# Mutational analysis of a nanobody designed against dynein axonemal light chain 4

The target was dynein axonemal light chain 4 from Sus scrofa.

Target sequence: MGETEGKKDEADYKRLQTFPLVRHSDMPEEMRVETMELCVTACEKFSNNNESAAKMIKETMDKKFGSSWHVVIGEGFGFEITHEVKNLLYLYFGGTLAVCVWKCS

Starting nanobody, numbered sequentially along the chain: QVQLQESGGGLVQAGGSLRLSCTTSGFTSSIQVLSWFRQAPGEEREFVGAIVVLIGRTDYADSVKGRFTISRDNAKNTFYLQMNSLKTEDTAVYYCAAPSEDGEVDPDNPYPLYWGQGTQVTVSS

Backbone model:
Amino acid sequence: MGETEGKKDEADYKRLQTFPLVRHSDMPEEMRVETMELCVTACEKFSNNNESAAKMIKETMDKKFGSSWHVVIGEGFGFEITHEVKNLLYLYFGGTLAVCVWKCS
Amino acid sequence: QVQLQESGGGLVQAGGSLRLSCTTSGFTSSIQVLSWFRQAPGEEREFVGAIVVLIGRTDYADSVKGRFTISRDNAKNTFYLQMNSLKTEDTAVYYCAAPSEDGEVDPDNPYPLYWGQGTQVTVSS
Repeated sequence: MGETEGKKDEADYKRLQTFPLVRHSDMPEEMRVETMELCVTACEKFSNNNESAAKMIKETMDKKFGSSWHVVIGEGFGFEITHEVKNLLYLYFGGTLAVCVWKCS
Repeated sequence: QVQLQESGGGLVQAGGSLRLSCTTSGFTSSIQVLSWFRQAPGEEREFVGAIVVLIGRTDYADSVKGRFTISRDNAKNTFYLQMNSLKTEDTAVYYCAAPSEDGEVDPDNPYPLYWGQGTQVTVSS
């Protein structure tokens, strides 16, 4: 076992980049599952184009849950938002790529 | 704290099957990803597979795809690694691991893992 805190092999790190981890959400469970699956699908489909992934997520969420949804995808920046109660999902892929999806009219 | 304990290891002939269990305790509602790793003597620890708990999505190392399956028993806080068509190359100590329990995933240290003690799997020819 590796007892070294927080450090992973390069191979393990690459693998971990494909795993979604919820950092924070107030969505009901069914909505959270659907939104998380959408985020995974979009980021896989557009793995080298975060703008296209964000557009897919936003458009799908607007259709399913009503407008207006907002999506941020990226790493290495800070942000602060206000959202409608029970309409936030903030997740990381592999701990480096942030995906935040929220509704705010 | 999340505590992890593997069981189900043993001696099995090549071509056989074995199911490992990973029993979780502590704040099990915070486990988002459950991973399996293995380590043969004198080798580096290698990734075997993982499950994203909320959505049930799984991923596997190429060396085990189609032979190993990860599943979960929601009622028992137990994860399983079903190993089929075992090969002598699968001989290793198998570990389950989960992200550390400090309330949230740390983006600066995304995979500090809690590890189980391991269970030995020996595949004889």

All structures and effects on binding were computational predictions, and none was measured.

## 1. V33→I/V105→D/Y111→F

In the starting binder, the initial reference, V33 (CDR1) lay against target F19 and L21. In CDR3, V105 grazed target R23, and Y111 contacted target L16, L21 and G94. When the mutations were introduced, predicted binding improved slightly, and this mutant became the reference.

The binder shifted. I33 kept the same partners, D105 had no stable contact, and F111 met target L21, R23 and Y92 while its backbone hydrogen-bonded to target Y13. Removing the hydroxyl may have helped the ring settle there, although no mutation was tested alone.

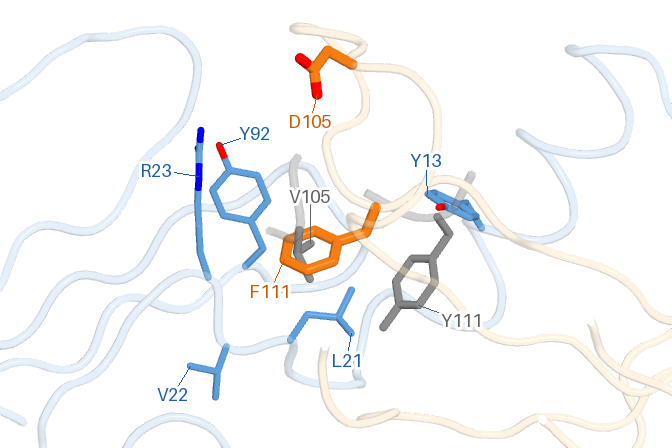
Y111→F and V105→D near target Y13, L21, R23 and Y92 (blue), with old side chains (gray) overlaid on the new pose and its side chains (orange). Here and below, any dashes link polar atoms that lie close in one sampled model; a bond that most other predictions lack is treated as absent in the text.

## 2. A50→Y/V52→D/L54→N/F111→W

In CDR2, A50 touched target F19, V52 touched target F19 and P20, and L54 rested on the target helix at E29, R32, V33 and M36. F111 adjoined target L21, R23 and Y92. With these mutations, predicted affinity fell sharply, and the reference was retained.

No reliable pose emerged. Polar replacements at largely hydrophobic contacts and crowding by larger rings were both plausible causes.

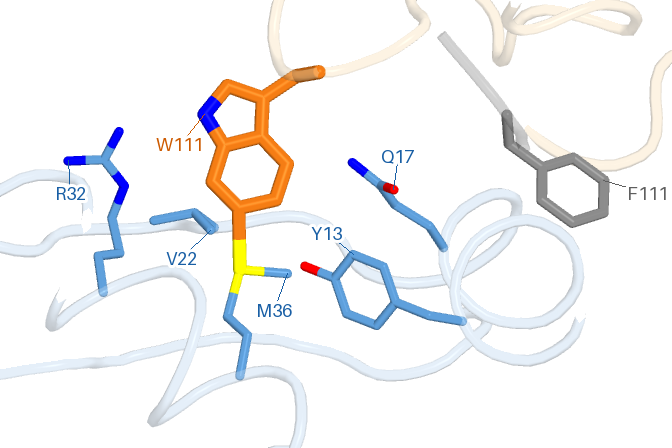
F111→W, with the old binder overlaid on the new pose, and target Y13, Q17, V22, R32 and M36.

## 3. E101→D/P112→V

In CDR3, E101 and P112 only brushed target R23 and Y13, respectively. Modelled binding held steady against the reference, and the mutations were not kept.

D101 had no persistent partner, while V112 reached target K7 and K8. Binder E104 gained a salt bridge to target R23, but F111 lost target Y92, so gains and losses may have cancelled.

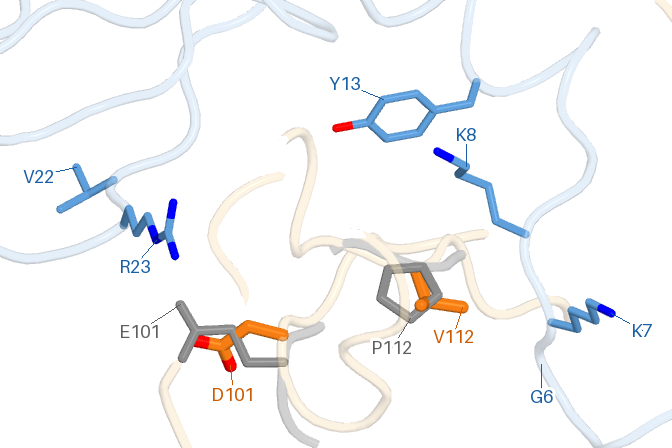
P112→V and E101→D with target K7, K8, Y13 and R23.

## 4. S35→A/P110→E

S35 (CDR1) scarcely reached target L16, and P110 (CDR3) leaned on target Y92. The mutant was predicted to be a hit comparable to the reference, which stayed in place.

A35 contacted target L16, and E110 added a hydrogen bond to target Y92. Lost hydrophobic contacts, including binder I33 with target L21 and binder F47 with target F19, possibly offset these additions.

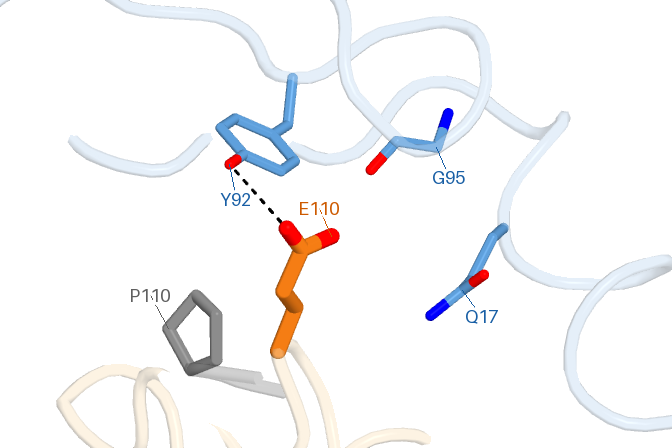
P110→E with target Q17, Y92 and G95.

## 5. V52→M/L54→V/R57→L

In CDR2, V52 touched target F19 and P20, L54 spanned the target helix from E29 to M36, and R57 formed a salt bridge with target E44. Predicted affinity was compromised, and the mutant was set aside.

M52 kept the same partners, but the shorter V54 reached only target V33 and M36, and L57 made no lasting contact. Reduced helix coverage and the missing charge pair were likely contributors.

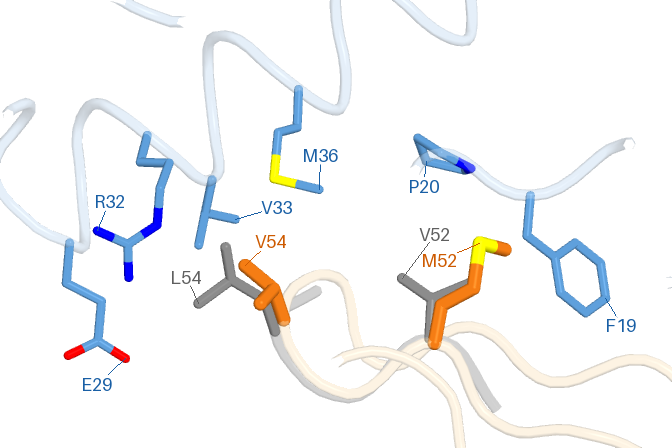
L54→V and V52→M with target F19, P20, E29, R32, V33 and M36.

## 6. V52→M/I55→H/D59→W/F111→V

Binder V52 and D59 both contacted target F19, and D59 also paired with target R15. I55 (CDR2) sat on target V33, M36 and E37, and F111 on target L21, R23 and Y92. When these mutations entered the reference, predicted binding was greatly weakened, and none was kept.

The binder could not be placed with confidence. The mutant had exchanged a salt-bridging residue for a bulky one, made position 55 more polar and removed the ring at 111, any of which might have contributed.

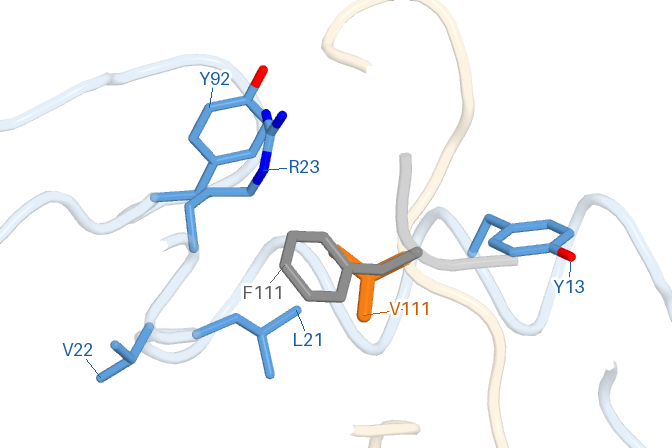
F111→V with target Y13, L21, V22, R23 and Y92.

## 7. I55→K/P110→H

Binder I55 covered target V33, M36 and E37, while P110 touched target Y92. With both replaced, expected affinity dropped steeply, and the reference stood.

No dependable pose was obtained. Because position 110 had tolerated glutamate, suspicion fell more on K55, whose charge may have suited the nonpolar helix patch poorly despite nearby target E37. An effect of H110 could not be excluded.

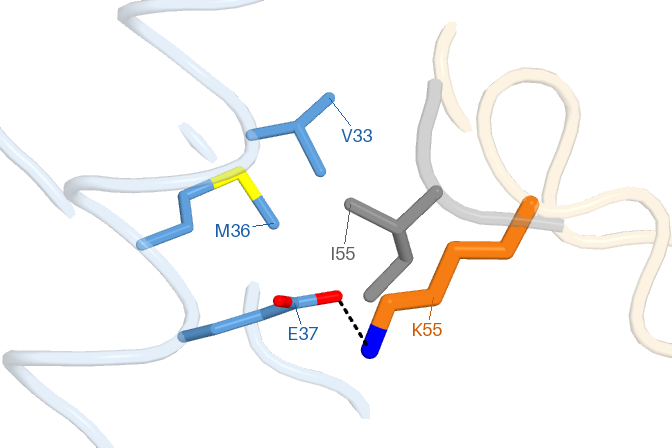
I55→K with target V33, M36 and E37.

## 8. V52→L/D105→P/F111→Y

Binder V52 lay on target F19 and P20, D105 lacked a stable partner, and F111 engaged target Y13, L21, R23 and Y92. Computed binding deteriorated relative to the reference, and the mutant was dropped.

In a shifted pose, L52 kept its partners, P105 skimmed target L21 and V22, and Y111 moved to target D12 and Y13. Binder Q32 lost its hold on target L21 and V22. The restored hydroxyl, a stiffer loop or extra bulk at 52 could each have driven the shift.

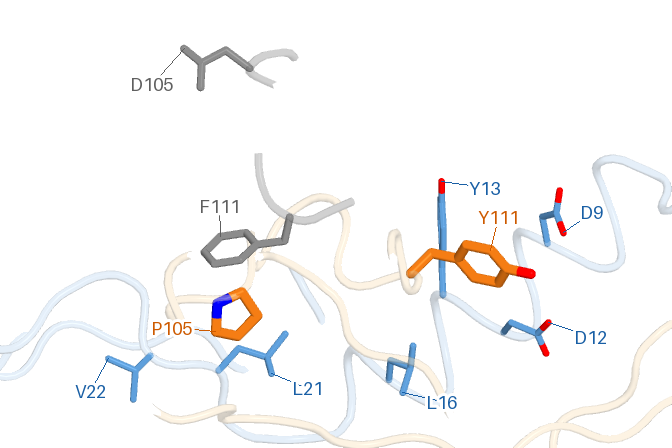
F111→Y and D105→P, with the old binder overlaid on the new pose, and target D12, Y13, L21 and V22.

## 9. P99→L/N109→R

In CDR3, P99 contacted target L21, and N109 lay against target Y13 and hydrogen-bonded to it. The mutant was a far stronger predicted hit and became the reference.

L99 bridged target Y13 and L21, while R109 stayed on target Y13 and formed salt bridges with target D9 and E10. Framework F37 and F47 also gained target L16. Fuller hydrophobic packing and a positive charge beside the acidic helix may both have helped.

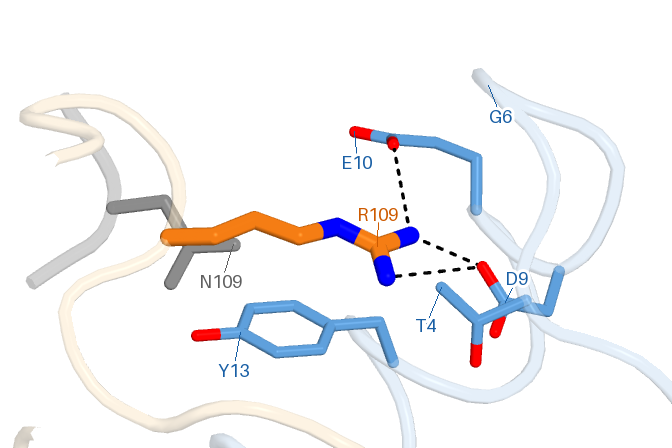
N109→R with target D9, E10 and Y13.

## 10. G56→S/S100→A/P112→V

Binder G56 (CDR2), S100 and P112 (CDR3) had no persistent target contacts. Predicted affinity was essentially unaltered, and the reference was kept.

S56 and A100 remained unengaged, and V112 only grazed target Y13. Some contacts rearranged elsewhere, but these peripheral positions appeared to tolerate modest changes.

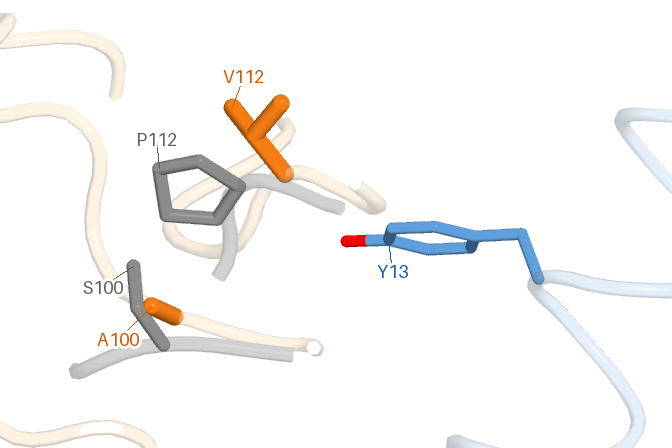
P112→V and S100→A with target Y13.

## 11. Q32→I/I55→M

Q32 (CDR1) lay along target L21 and V22, hydrogen-bonding to the V22 backbone, and I55 touched target V33, M36 and E37. When the pair was introduced, modelled binding weakened, and neither mutation was retained.

I32 held only target L21, its side chain being unable to form the hydrogen bond, which probably carried a cost. M55 gained target P20 and V40 but lost V33, so its longer reach may not have meant a closer fit.

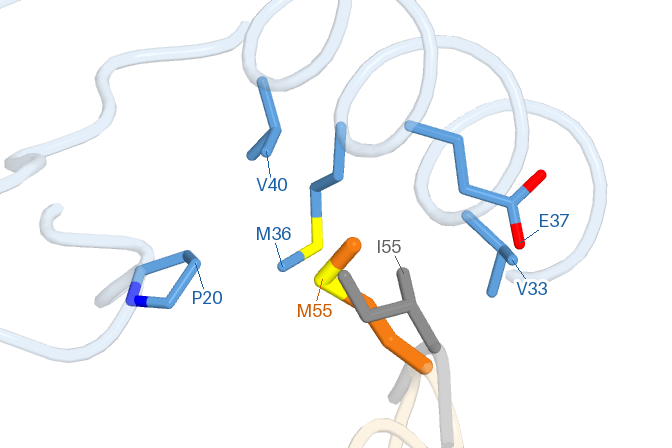
I55→M with target P20, V33, M36, E37 and V40.

## 12. E101→D/G103→P/E104→D/P112→V

None of these CDR3 residues touched the target consistently. With the mutations, predicted affinity rose slightly, and the mutant became the reference.

D101 and V112 merely brushed target V22 and Y13, respectively, while P103 and D104 stayed unengaged, so direct contacts did not explain the gain. Altered loop geometry may have contributed: binder D105 now paired with target R23, and framework R45 replaced R109 as the partner of target D9.

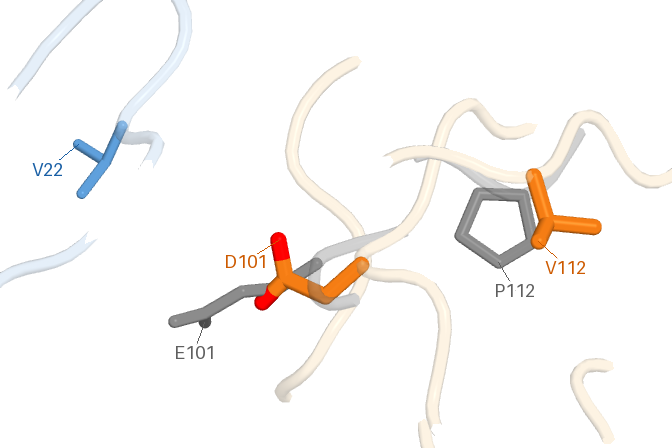
E101→D and P112→V with target V22.

## 13. D104→R/D105→V/R109→N/V112→P

Binder D104 was unengaged, D105 and R109 formed salt bridges with target R23 and E10, respectively, R109 also lay on target Y13, and V112 grazed that ring. Predicted binding remained level with the reference, which was retained.

Both salt bridges disappeared, and among the new residues only N109 engaged the target, by hydrogen-bonding to Y13. Those charge pairs therefore seemed dispensable here, although new contacts, such as binder F111 with target V22, may have compensated.

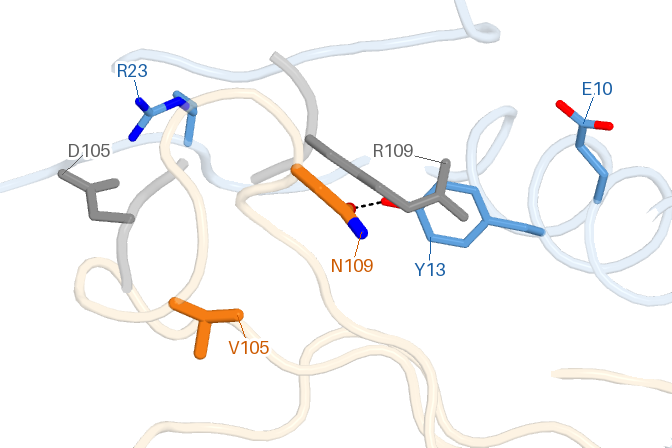
R109→N and D105→V with target E10, Y13 and R23.

## 14. Q32→F/L99→Y/V112→I

Binder Q32 held target L21 and V22, L99 nestled among target Y13, L16 and L21, and V112 lightly touched target Y13. The mutant was a far weaker predicted hit than the reference and was discarded.

F32 lost the hydrogen bond and scarcely reached the target strand, while I112 changed little. Y99 hydrogen-bonded to target Q17 but lost target L16, as did binder S35, F37 and F47. The larger aromatic side chains may have disrupted a closely fitted surface.

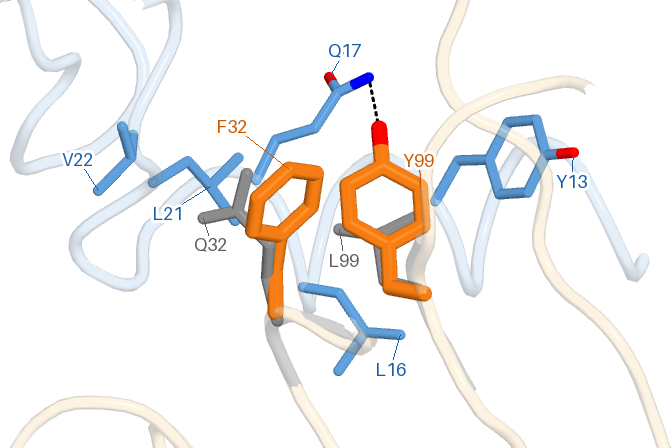
L99→Y and Q32→F with target Y13, L16, Q17, L21 and V22.

## The resulting design and the target's preferences

Mutant 12 was the best design, with a confidently modelled interface and far better predicted binding than the start. It carried V33→I/P99→L/E101→D/G103→P/E104→D/V105→D/N109→R/Y111→F/P112→V.

Final sequence: QVQLQESGGGLVQAGGSLRLSCTTSGFTSSIQILSWFRQAPGEEREFVGAIVVLIGRTDYADSVKGRFTISRDNAKNTFYLQMNSLKTEDTAVYYCAALSDDPDDDPDRPFVLYWGQGTQVTVSS

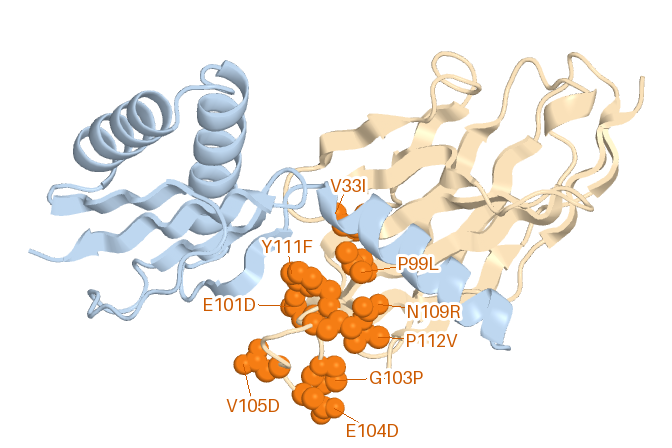
The final complex, with the target pale blue, the binder pale orange and side chains differing from the start as orange spheres.

Because mutations were always combined, preferences at single positions remained inferences. The predictions favored hydrophobic coverage of target Y13, L16, F19 and L21, supplied by binder leucine 99, phenylalanine 111, an aliphatic residue at 33, framework F37 and F47, and compact side chains at 50 and 52. They also favored binder L54 and I55 against target V33 and M36, and glutamine at 32 to hydrogen-bond to the target V22 backbone.

Around this core, binder R45, R57, D105 and R109 complemented target D9 and D12, E44, R23 and E10, respectively, although the charges at 105 and 109 appeared replaceable. The predictions disfavored combinations that put polar or charged residues at binder positions 52, 54 or 55, enlarged 50 or 52, placed an aromatic ring at 99, replaced F111, or exchanged Q32 for a nonpolar side chain.